Designing a minibinder against a bacterial beta-lactamase domain protein

The target was a bacterial beta-lactamase domain protein.

Target sequence: MIKILRLLLASALLQSGLAASGRDFEHVEVVQIPLSVSNVHLVKSGTRCFLVDAGSPDDLPKLAAALAREGLRFPDLSAVILTHGHADHAALAAEIRRRSGAVVIAGRGDRSMLESGVNEPVTPTSFTARLILMLPLDARYEPLRADVEVDGELDLAPYGLAGRVLPVPGHTPGSLAVVLDDGRAFVGDMMLGGWLGGALFAQRPGEHYFHMDVAGNGHSLAALAKLPIRQYFLGHGGPLSQEAVREYLGREGAAR

Starting binder: MKLTKKKLKKSFKFSEKLYKAAKKFLKENKGKFKSKKDKNESLSKFIEDFADENGIDLEEVVDYFYIMLLGGRFEFLKEIL

All structures and binding effects described here were predicted by computation, and experiments might show something different.

The first variant paired S44A with Y66E in the binder and was predicted to weaken binding. Originally, S44 had hydrogen-bonded to the backbone of target F201, while Y66 lay against target T128, I132 and L196 and hydrogen-bonded to Y209. The variant could not be placed reliably, so its contacts were unknown, though a charge plausibly suited the largely nonpolar site of Y66 poorly. The starting sequence remained the working design.

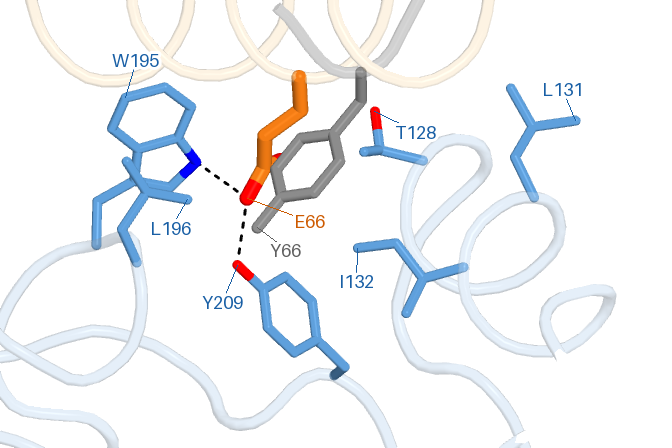
Y66E near target T128, I132, L196 and Y209, with the old side chain gray, the new one orange and target residues blue. Only one of the repeated predictions is pictured each time, with dashes for its possible hydrogen bonds; the text follows the consensus of the predictions, so the two can differ.

N40V with Y66M was computed to be unfavorable. N40 had touched target A199, but again no reliable binding arrangement emerged for comparison. Flexible methionine may have been a poor substitute for an aromatic ring, although either edit could have been responsible.

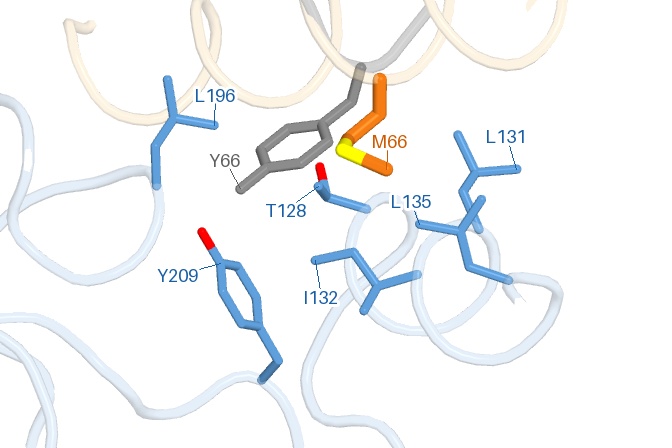
Y66M among target T128, I132, L196 and Y209.

With N40R and V62E, predicted affinity rose sharply, and this became the working design. R40 kept the contact with target A199. E62 stayed against target W195, as valine had, but also reached T128 and hydrogen-bonded to Y209. Glutamate can lay its carbon stem against a ring while its tip accepts a hydrogen bond, which may explain the gain, though other contacts also rearranged.

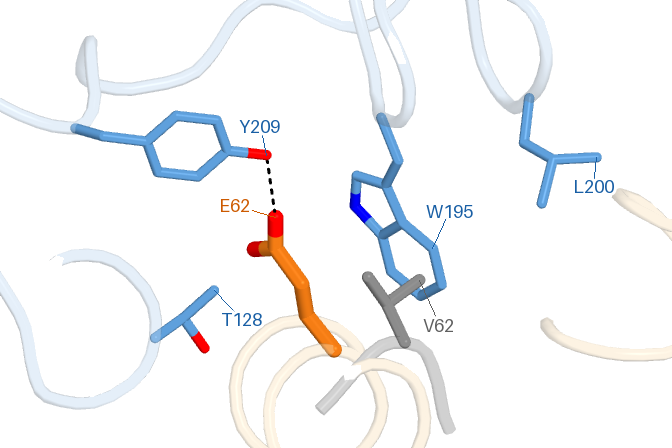
V62E beside target T128, W195 and Y209.

D63L with F65Y was predicted to be severely damaging. D63 had hydrogen-bonded to target T128, whereas leucine rested on F127. F65 had spanned target W195, L196 and L200, but tyrosine retained only L196. Both the lost bond and a hydroxyl brought into an oily patch were plausible costs.

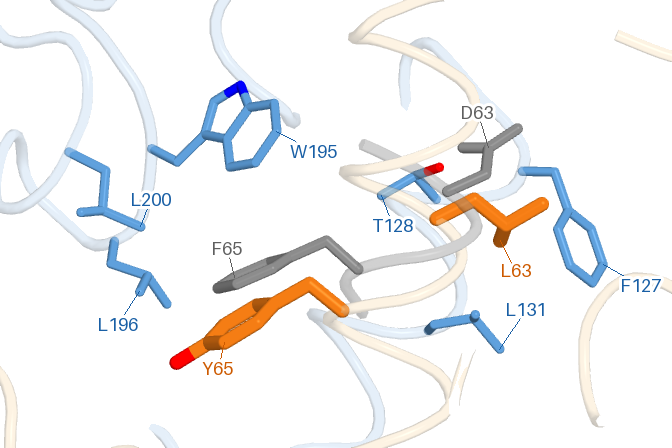
D63L and F65Y with target F127, T128, W195, L196 and L200.

The calculation disfavored E62P with Y66F. Neither new residue held a lasting contact, so the hydrogen bonds to target Y209 and the L196 backbone disappeared along with the surrounding packing. Proline lacks a backbone amide hydrogen and may have distorted the binder's third helix, which carried both positions.

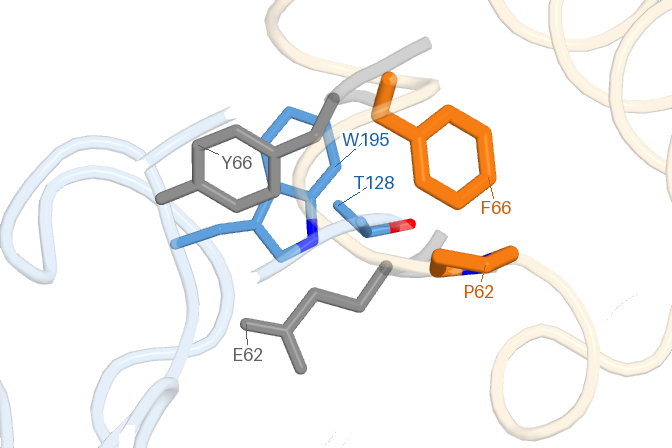
E62P and Y66F near target T128 and W195, with the old binder superimposed on the new pose.

E62K with F65W lowered predicted affinity. Lysine still lay against target W195 but gave up T128 and the bond to Y209, perhaps because its amine cannot accept hydrogen bonds. W65 kept target W195 and L200 but lost L196, as did binder I80, so the larger ring brought no wider coverage.

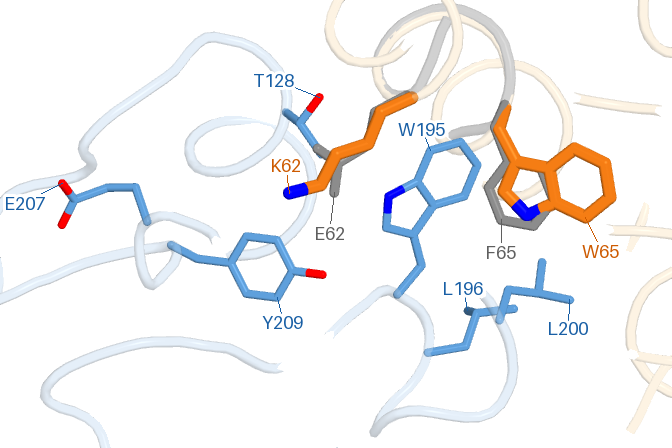
E62K and F65W with target W195, L196, L200 and Y209.

L3F with E62D was computed to be unfavorable. In the first helix, position 3 lost its contact with target F127. D62 hydrogen-bonded to target W195 rather than Y209, while binder F65 came away from target L196 and L200. Shortening the acidic side chain may have compromised nearby packing, despite new contacts elsewhere.

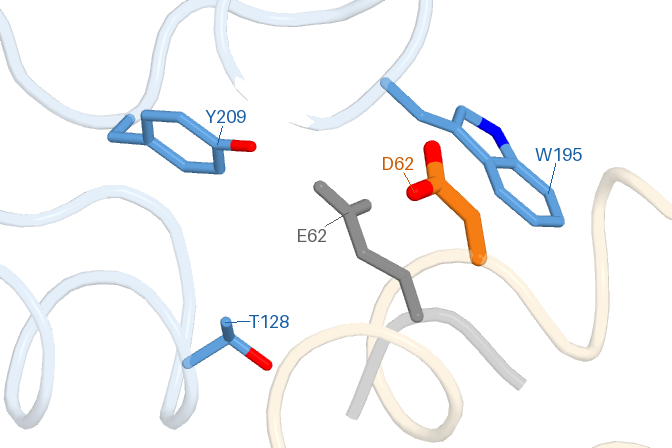
E62D beside target T128, W195 and Y209.

L3R with L70F was predicted to strengthen binding, and both edits were carried forward. R3 lost target F127 and found no stable partner. In the third helix, L70 had reached only target L131, whereas F70 covered L131, I132 and L135. Broader coverage of this nonpolar patch was the likelier source of the gain, though the edits were not tested separately.

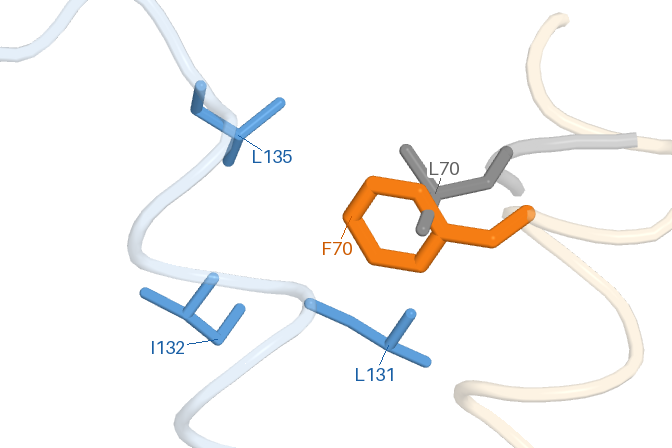
L70F with target L131, I132 and L135.

With F65K and F70K, predicted affinity fell steeply. K65 kept target W195 but lost L196 and L200, while K70 left the L131, I132 and L135 patch altogether. The binder shifted, and its E48 and E59 formed salt bridges with target R204. These apparently could not make up for replacing hydrophobic rings with charges.

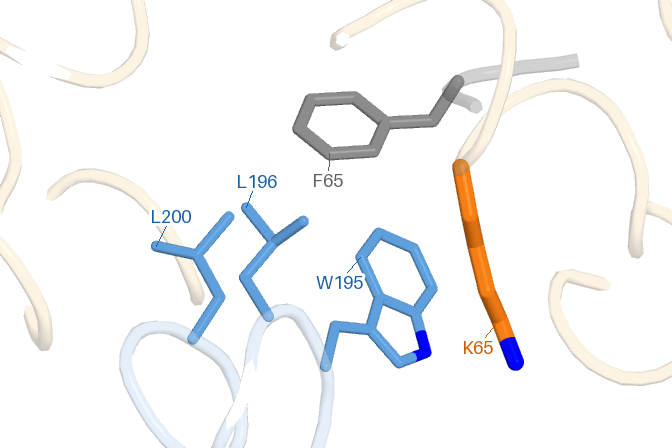
F65K with target W195, L196 and L200.

E48L with Y66F was predicted to be tolerated, leaving binding about the same, and was not adopted. L48 settled against target F201, which glutamate had only grazed. F66 kept target T128, I132 and L196 but lost the hydrogen bonds to Y209 and the L196 backbone. Either the ring mattered more than its hydroxyl, or better packing at position 48 offset the loss.

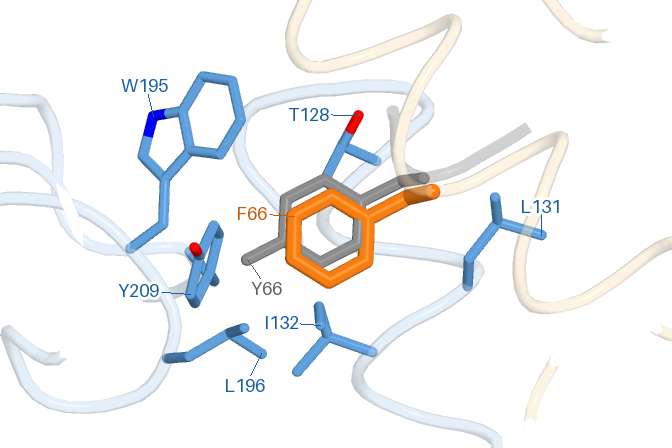
Y66F among target T128, I132, L196 and Y209.

I47F with E62F left predicted affinity essentially unchanged, and the working design stayed as it was. F47 kept target F201 and exchanged W195 for L200. F62 traded a hydrogen bond to target W195 for packing across W195, L196, L200 and F201. Meanwhile binder F65 lost target W195 and L200, suggesting that the added rings partly competed for surface already covered.

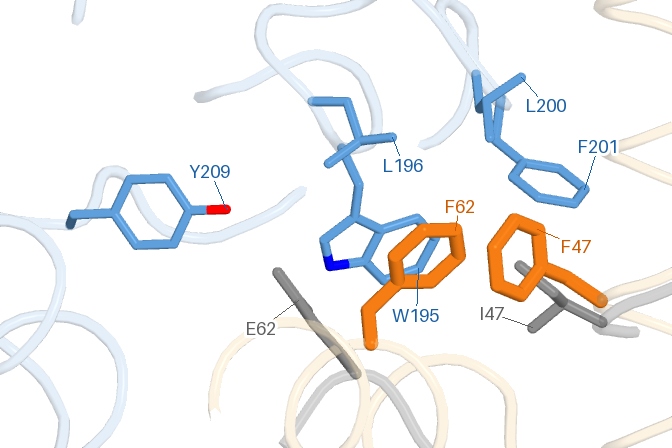
I47F and E62F with target W195, L196, L200 and F201.

S44N with Y66W was favored by the calculation and entered the working design. In the second helix, N44 preserved serine's bond to the target F201 backbone and additionally touched L200. W66 lay against target T128, I132 and L196 without tyrosine's hydrogen bonds. Those bonds therefore seemed dispensable here, with asparagine's reach or tryptophan's broad face possibly supplying the gain.

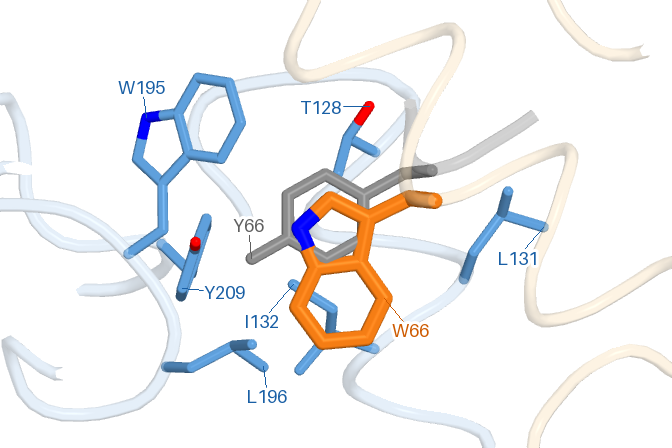
Y66W among target T128, I132, L196 and Y209.

I47V with E62V was predicted to weaken binding. The smaller V47 kept target F201 but exchanged W195 for L200. Restoring valine at position 62 preserved contact with target W195 and removed the bond to Y209. This fitted the idea that glutamate was useful there, without isolating its effect.

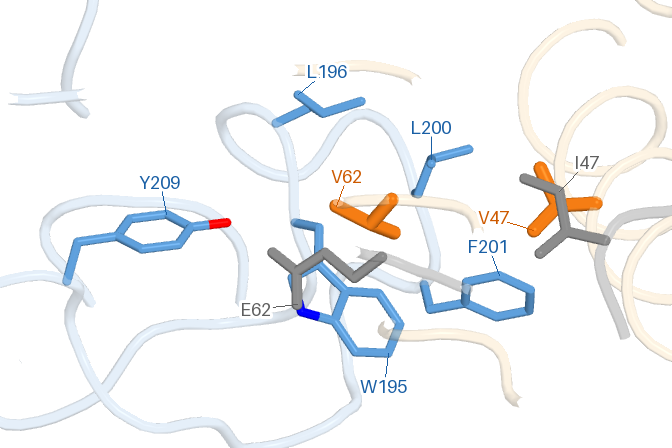
I47V and E62V with target W195, L200, F201 and Y209.

L58Q with L77I was predicted to be damaging. L58 had rested against target F201 and R204, whereas glutamine only hydrogen-bonded to R204. In the fourth helix, I77 lost leucine's contact with target L196, and binder I80 lost it too. An added polar bond probably did not repay the lost packing, and isoleucine's different branching may have fitted less well.

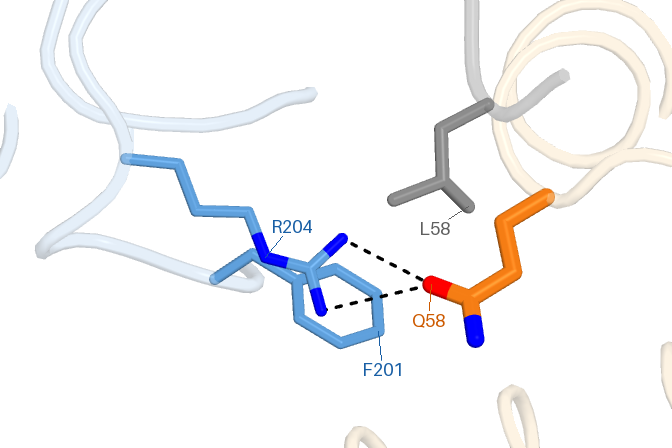
L58Q beside target F201 and R204.

I47F with E48M was computed to be favorable and was kept. F47 retained target W195 and F201 and added L200, while M48 replaced a charge against F201 with a flexible nonpolar chain. I47F had brought no net gain alongside E62F, so the benefit may have come from methionine, or from F47 having room when position 62 remained glutamate.

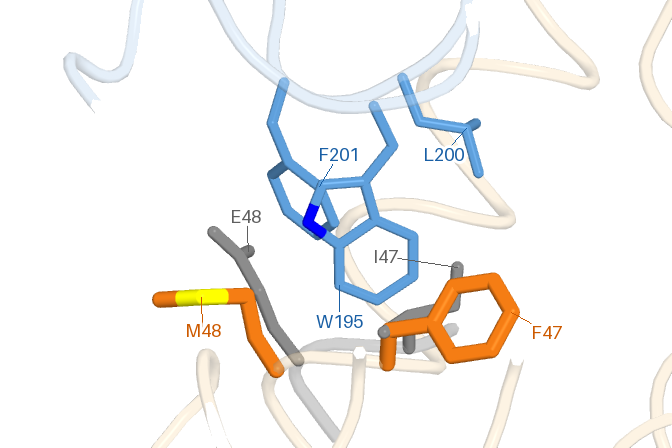
I47F and E48M with target W195, L200 and F201.

This last variant was the best overall, with a confidently modelled interface and predicted binding far stronger than at the start. It carried L3R, N40R, S44N, I47F, E48M, V62E, Y66W and L70F.

Final binder: MKRTKKKLKKSFKFSEKLYKAAKKFLKENKGKFKSKKDKRESLNKFFMDFADENGIDLEEVEDYFWIMLFGGRFEFLKEIL

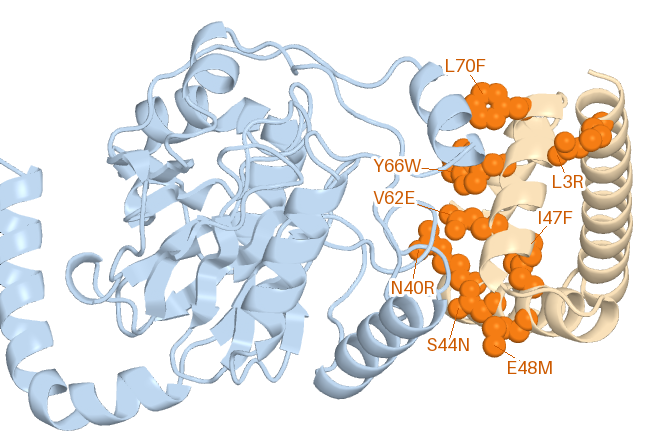
The whole final complex, with the target pale blue, the binder pale orange and side chains that differ from the start as orange spheres.

Overall, the predictions favored broad hydrophobic coverage of two target regions. The loop bearing W195, L196, L200 and F201 was best met by aromatic binder residues at 47 and 65, methionine at 48, and aliphatic L58, L77 and I80. The target patch around T128, L131, I132 and L135 suited large rings, with tryptophan at binder position 66 and phenylalanine at 70.

The favored polar residues had specific partners: binder N44 bonded to the target F201 backbone, E62 to target W195 and Y209, and D63 to target T128, while binder E59 paired with target R204. Because edits came in pairs, individual preferences remained inferences. With that caution, the predictions argued against charges at binder positions 65, 66 and 70, added polarity at 58 or 65, and proline, lysine or shorter side chains at 62. New salt bridges did not rescue variants that surrendered hydrophobic packing.